Substitutions in a nanobody designed against a GIY-YIG domain-containing protein

The starting design was a 115-residue nanobody modelled against a GIY-YIG domain-containing protein from a Nitrospinota bacterium. All structures and binding effects described here were computed rather than measured. Residues are numbered sequentially along each chain, without an antibody numbering scheme.

Target sequence: MTDSGLYAIVLSLSRPKRVKVGKRGVSDFEKGTYIYIGSGRRNLSKRIARHKRSEKTFRWHIDYFRNHCRWVGALVYTDIVDECELAMRIEKAISGARHHKRFGASDCRCKGHLVFTGVTAEAAMRMIEYKI

Starting nanobody sequence: QVQLVESGGGLVQAGGSLRLSCAASGFTGSPFEMAWYRQAPGKEREWVAAIFVLTGRTKYADSVKGRFTISRDNAKNTVYLQMNSLKPEDTAVYYCYVVRDLLYWGQGTQVTVSA

Backbone model:
Amino acid sequence: MTDSGLYAIVLSLSRPKRVKVGKRGVSDFEKGTYIYIGSGRRNLSKRIARHKRSEKTFRWHIDYFRNHCRWVGALVYTDIVDECELAMRIEKAISGARHHKRFGASDCRCKGHLVFTGVTAEAAMRMIEYKI
Amino acid sequence: QVQLVESGGGLVQAGGSLRLSCAASGFTGSPFEMAWYRQAPGKEREWVAAIFVLTGRTKYADSVKGRFTISRDNAKNTVYLQMNSLKPEDTAVYYCYVVRDLLYWGQGTQVTVSA
């Protein structure tokens, strides 16, 4: 079974937080909805499950931010192969912003893979479903 | 725990019809996406159809457009695949797939289309 594709995990932050994100240092995160884009190559389901878990060895930028948020869910894409394209399309679809430049983007040159919006997670996901 | 139970598979002659069902239980709330994938012997699992629960939007693989219809029981977490004008190349194990907090797969149901 091929368990591969791109994902967008959807997180909700109920209060502003100041978070140290590994070697990036301390960043301020606004209250709102965050969508983190990544990929999996044979273990997509397990990769998403790992992101949901609170107990883990921190490896990715998202790991430092995850536990401050409520886990809303995931979206999966198999017809889009480029993480940077997906991040851009999601940003456009929800009129969001990538305030945390280069977040999760160690293997590319785009603005980052963490998209913020002030709207609710449900509204954001609905906008994405209509446009992507 | 989340459980996905497929049913409705079987043997059918080319040109015939089958209706697959997938009952999803154990969720606290509605899923975001329900879909069908299939896998023929020796091939990779491929996407067939999806329904996106928040909008009701449906999508189909080109190979099944016009022949297959995905639908959902709004009152239940049950997804259906109506398969019409079946062809031998539709022979595969069909898997239910659900996205909510995580990704969930069913055990599969065999569909065999004889010439």

The nanobody's CDR3 loop lay against the target strand running from W71 to Y77, with its side chains reaching a target helix that carries L44, S45, I48, A49 and K52. CDR2 covered another target helix around M125, E129 and Y130, and CDR1 sat between the strand and that helix. Every substitution below was in the nanobody, and the starting design served as the initial running best.

Trial 1 made V99T in CDR3, where the valine had packed against target A74. Predicted affinity was essentially unchanged, and the starting design was retained. Threonine, similar in size but carrying a hydroxyl, only grazed A74, which suggested that the valine's packing had contributed little.

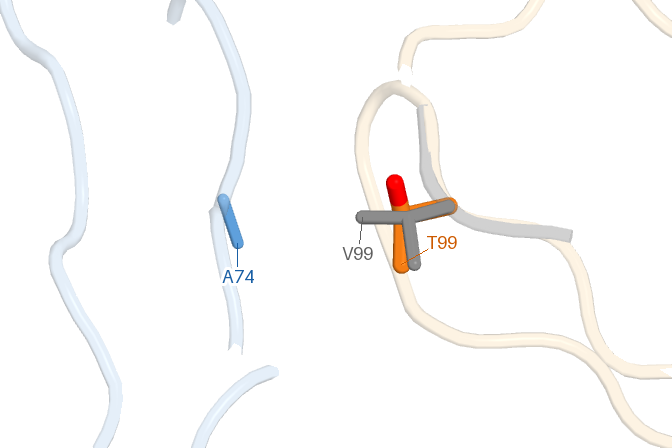
V99T beside target A74, with the old side chain in gray, the new one in orange and target residues in blue. Each close-up shows one of several predicted models, with close polar atoms joined by dashes; the description keeps to bonds found in a majority of the models.

Trial 2 combined V99T with F32K in CDR1. The phenylalanine had rested on target V72 and M125, and the valine on A74. Predicted affinity was higher, and both substitutions were carried forward. K32 kept the M125 contact, while T99 hydrogen-bonded to the A74 backbone and packed against V76. Nanobody E33 and R45 also gained hydrogen bonds to the target backbone. Since V99T alone had been neutral, the gain probably required K32, perhaps because a flexible side chain let the loops settle closer to the strand.

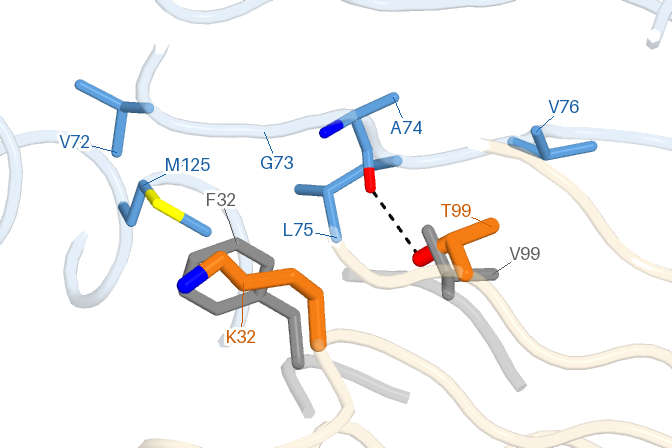
F32K and V99T with target V72, G73, A74, L75, V76 and M125.

Trial 3 introduced Y97H and R100S in CDR3. Y97 had touched target V76 and T78 and hydrogen-bonded to the latter, while R100 had formed a backbone-to-backbone hydrogen bond with A74. Predicted affinity stayed about level with the running best, so neither was kept. H97 made no persistent contact, but S100 preserved the A74 bond, which does not involve the side chain.

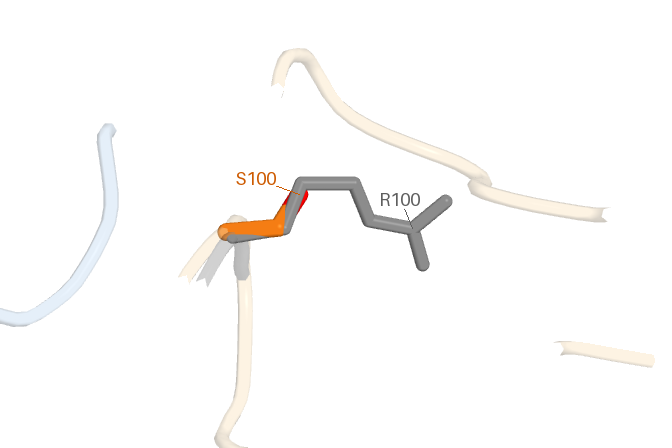
R100S, with no target residue near enough to be drawn.

Trial 4 paired F52L in CDR2 with D101N in CDR3. F52 had packed against target L75 and E129. D101 had formed a salt bridge with target K52 and, through its backbone, a hydrogen bond to W71. Predicted affinity fell sharply, and the pair was rejected. The variant could not be placed reliably on the target. Asparagine has roughly the shape of aspartate without its charge, so loss of the salt bridge was a plausible cause, though not an isolated one.

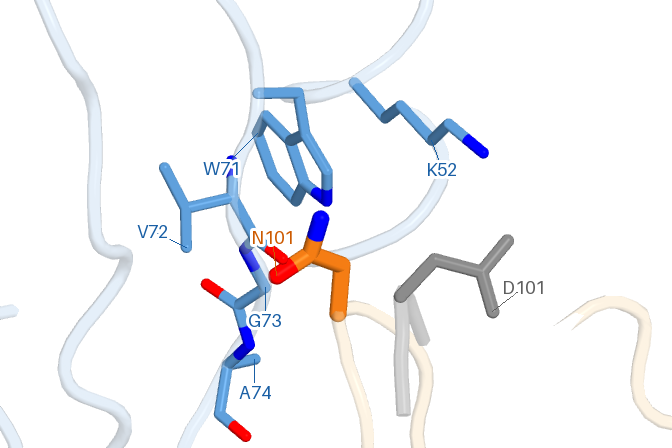
D101N laid onto the earlier design's pose, with target K52, W71, V72, G73 and A74.

Trial 5 tested K59M in CDR2 with D101M. K59 had formed a salt bridge with target D79 and a hydrogen bond to the I132 backbone, while D101 had paired with target K52. The result was a much lower predicted affinity, and the running best stood. No dependable binding mode emerged. Uncharged methionine could replace neither salt bridge, and either loss may have mattered.

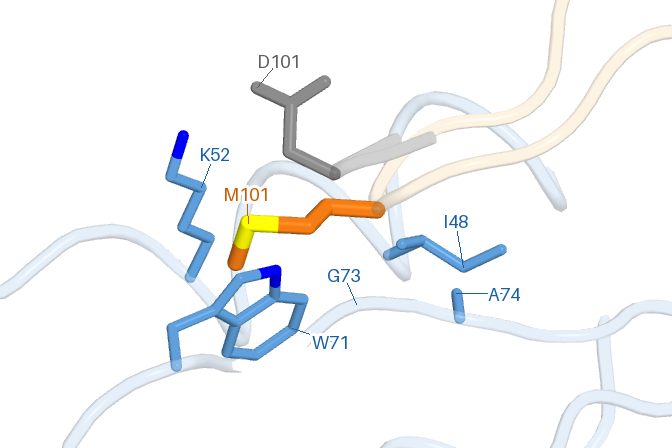
D101M overlaid on the earlier design's pose, with target I48, K52, W71, G73 and A74.

Trial 6 made L54W in CDR2, where the leucine had nestled among target E122, M125 and R126. Predicted affinity was far lower, and the leucine was retained. The modelled position of the nanobody became uncertain. Because this substitution stood alone, it was responsible for the loss, most likely because the large indole ring did not fit a patch of helix suited to leucine.

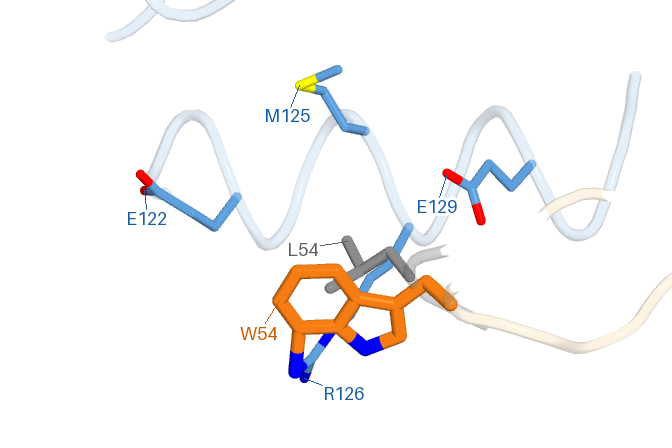
L54W with target E122, M125, R126 and E129.

Trial 7 combined L54M with Y97T. The leucine had contacted target E122, M125 and R126, and the tyrosine V76 and T78. This variant had lower predicted affinity and was set aside. M54 reached only R126, and T97 made no lasting contact. As the tyrosine's contacts had been lost at no net cost in trial 3, the poorer packing of unbranched methionine was the likelier explanation.

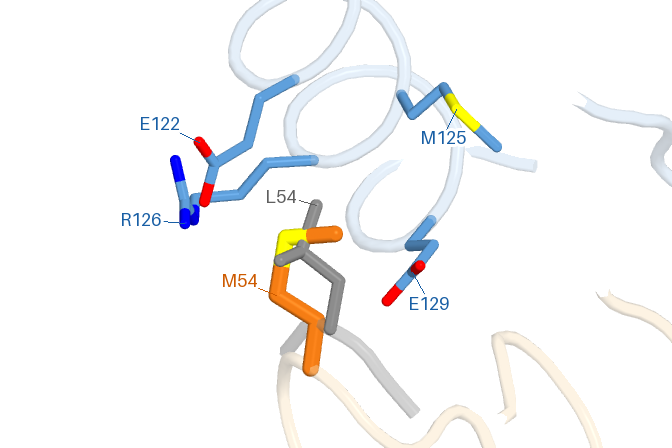
L54M with target E122, M125, R126 and E129.

Trial 8 introduced T55Y in CDR2 and L102K in CDR3. T55 had hydrogen-bonded to target E129 and touched R126 and Y130, while L102 had lain on I48, A49 and K52. Predicted affinity dropped steeply, and neither substitution was kept. There was no credible model of the complex. Tyrosine may have crowded the helix, and lysine would have put a positive charge on a nonpolar patch beside target K52.

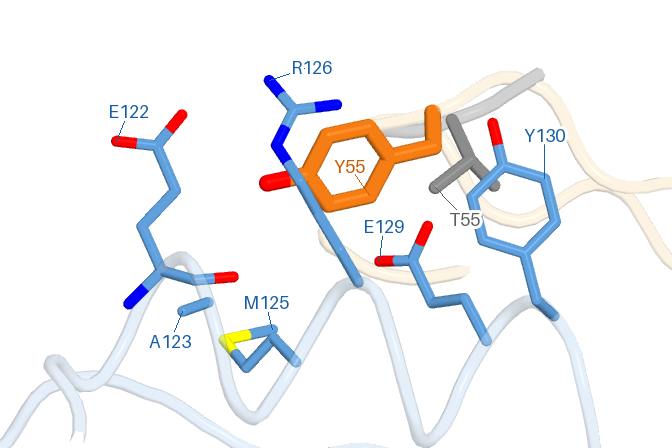
T55Y placed on the earlier design's pose, with target E122, A123, M125, R126, E129 and Y130.

Trial 9 paired F52M with T99Q. F52 had touched target L75 and E129, and T99 had bonded to the A74 backbone and packed against V76. The running best remained, as predicted affinity was much lower. The variant's placement was too uncertain to assign contacts. Glutamine may have been too long for a site that had accepted valine and threonine, although methionine could also have contributed.

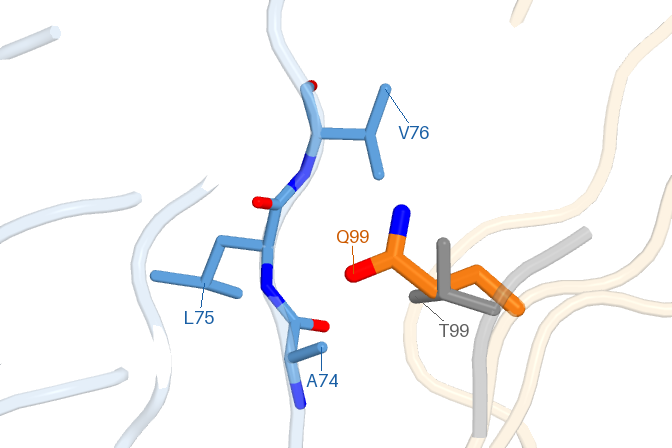
T99Q with target A74, L75 and V76.

Trial 10 made E33Q in CDR1. The glutamate had packed against target V76 and hydrogen-bonded to its backbone. Predicted affinity rose, and this variant became the running best. Q33 kept the backbone bond and packed against L75 instead. A neutral amide can both donate and accept hydrogen bonds, and it was probably less costly to bury beside these nonpolar residues than a carboxylate.

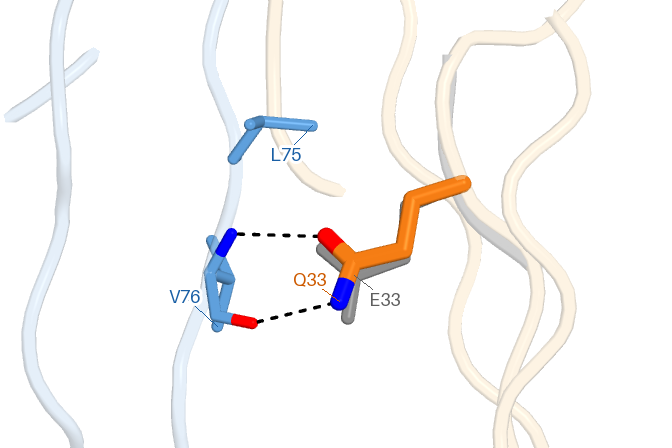
E33Q with target L75 and V76.

Trial 11 tested T55R with D101S. T55 had hydrogen-bonded to target E129 through both side chain and backbone, and D101 had held the salt bridge to target K52. Predicted affinity was far lower, so both were discarded. R55 packed against R126 and Y130 but kept only the backbone bond to E129. S101 hydrogen-bonded to K52 and W71, yet these neutral contacts apparently did not offset the combined loss of the salt bridge and the threonine's bond.

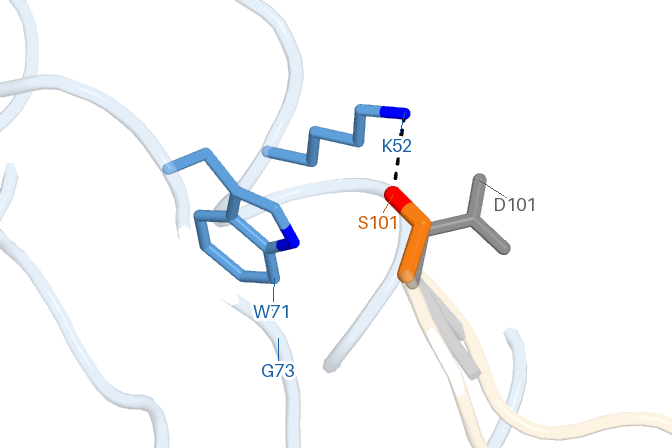
D101S with target K52, W71 and G73.

Trial 12 combined D101L and L103G in CDR3. D101 had paired with target K52, and L103 had sat among L44, S45, I48 and V76. A large fall in predicted affinity left the running best in place. L101 packed against K52 and W71 without a charge to offer, and G103 made only slight contact with S45. The loop had lost both a salt bridge and a hydrophobic anchor, and either could have driven the decline.

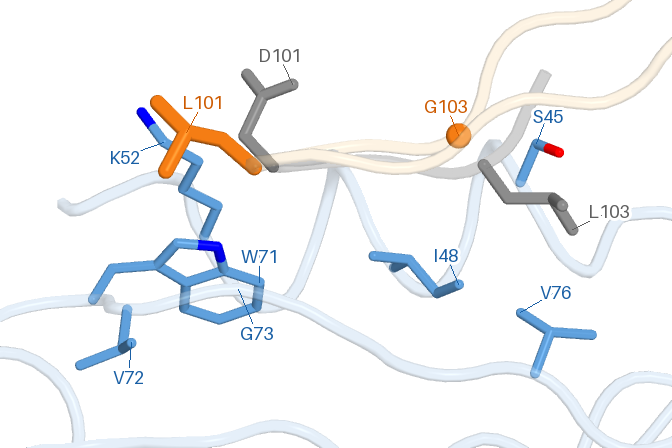
D101L and L103G with target S45, I48, K52, W71, V72, G73 and V76.

Trial 13 brought together F52L and R100S. F52 had rested on target L75 and E129, and R100 had bonded to A74 through its backbone. The pair gave higher predicted affinity and was carried forward. L52 touched only E129, and S100 kept the backbone bond. Nanobody K32 now packed against target V72 and G73 and hydrogen-bonded to the V72 backbone. Smaller side chains may have allowed this closer approach, but neither substitution could be credited alone. The tolerance of L52 here also pointed toward D101N as the problem in trial 4.

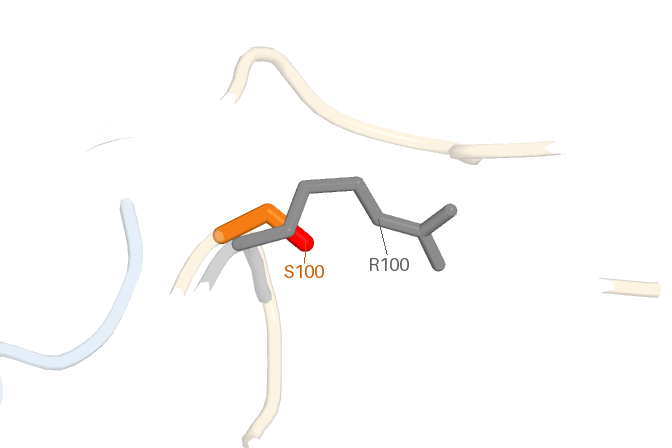
R100S, with no target residue within drawing range.

Trial 14 introduced Y97N and L103R. Y97 had packed against target V76, and L103 against L44, S45, I48 and V76. Predicted affinity was much lower, and the variant was dropped. No trustworthy arrangement of the complex was obtained. A long, charged arginine in the leucine's largely hydrophobic site was the more probable cause, although Y97N was not tested separately.

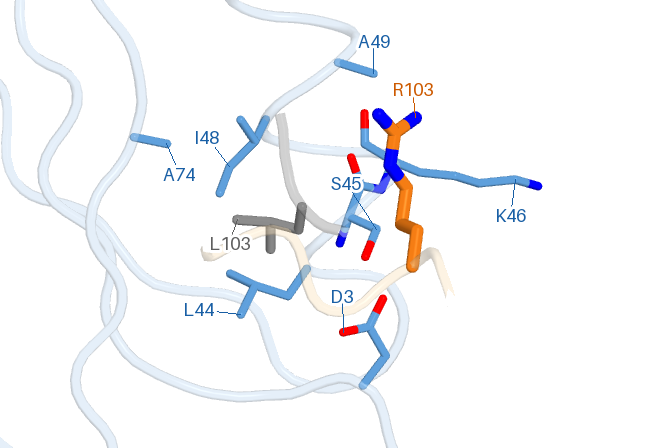
L103R superposed on the earlier design's pose, with target D3, L44, S45, K46, I48, A49 and A74.

Trial 15 made T55V and T99V, exchanging a hydroxyl for a methyl group at each position. T55 had hydrogen-bonded to target E129, and T99 to the A74 backbone. Predicted affinity declined, and both threonines were retained. V55 packed against R126, E129 and Y130, and V99 against A74 and V76, but their hydrogen bonds were gone. K32 also lost its packing on V72 and G73. With shape nearly conserved, the result suggested that at least one hydroxyl was useful.

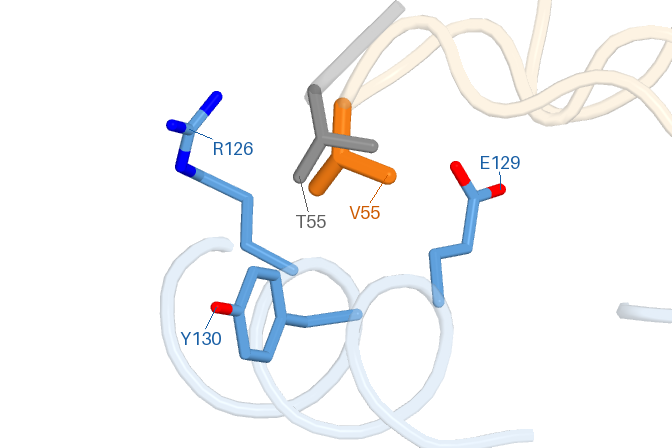
T55V with target R126, E129 and Y130.

Trial 16 paired L54T with L102G. L54 had contacted target E122, M125, R126 and E129, and L102 had covered I48, A49 and K52. Predicted affinity ended far below that of the running best, and the pair was not adopted. T54 gained a side-chain hydrogen bond to E129 but packed only against R126, while G102 scarcely reached I48. K32 lost its contacts with V72 and G73. The new bond seemingly could not compensate for reduced nonpolar contact on both helices.

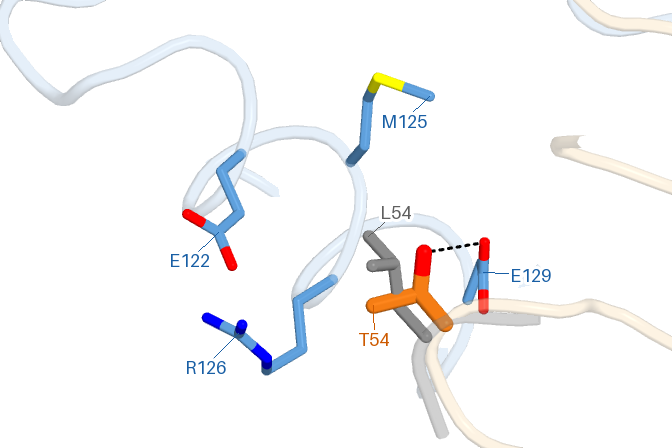
L54T with target E122, M125, R126 and E129.

The overall best design came from trial 13 and carried F32K, E33Q, F52L, V99T and R100S. Its predicted affinity was far higher than that of the starting design, and its interface was modelled with confidence.

Final nanobody sequence: QVQLVESGGGLVQAGGSLRLSCAASGFTGSPKQMAWYRQAPGKEREWVAAILVLTGRTKYADSVKGRFTISRDNAKNTVYLQMNSLKPEDTAVYYCYVTSDLLYWGQGTQVTVSA

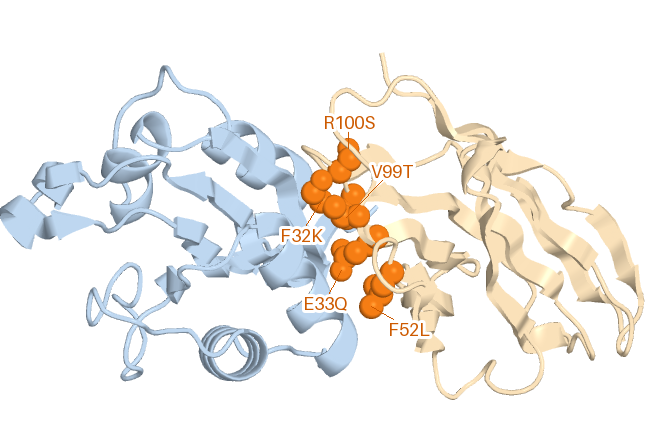
The whole final complex, with the target in pale blue, the nanobody in pale orange and side chains that differ from the start as orange spheres.

For this target, the predictions favored polar groups that bond to the backbone of the V72–V76 strand: nanobody K32, a neutral Q33 and a compact T99. Position 100 bonded through its own backbone and needed no large side chain, position 52 accepted leucine, and position 97 appeared less critical. On the flanking helices, the predictions favored leucines at nanobody positions 54, 102 and 103, with the T55 hydroxyl facing target E129. They also supported an acidic D101 opposite target K52 and, more tentatively, a basic K59 opposite target D79.

The changes to avoid, on these predictions, were added bulk at positions 54, 55 and 99, glycine or a positive charge at 102 and 103, and loss of the charge at 101. Among these, only L54W was tested alone, so the other cautions rested on paired substitutions.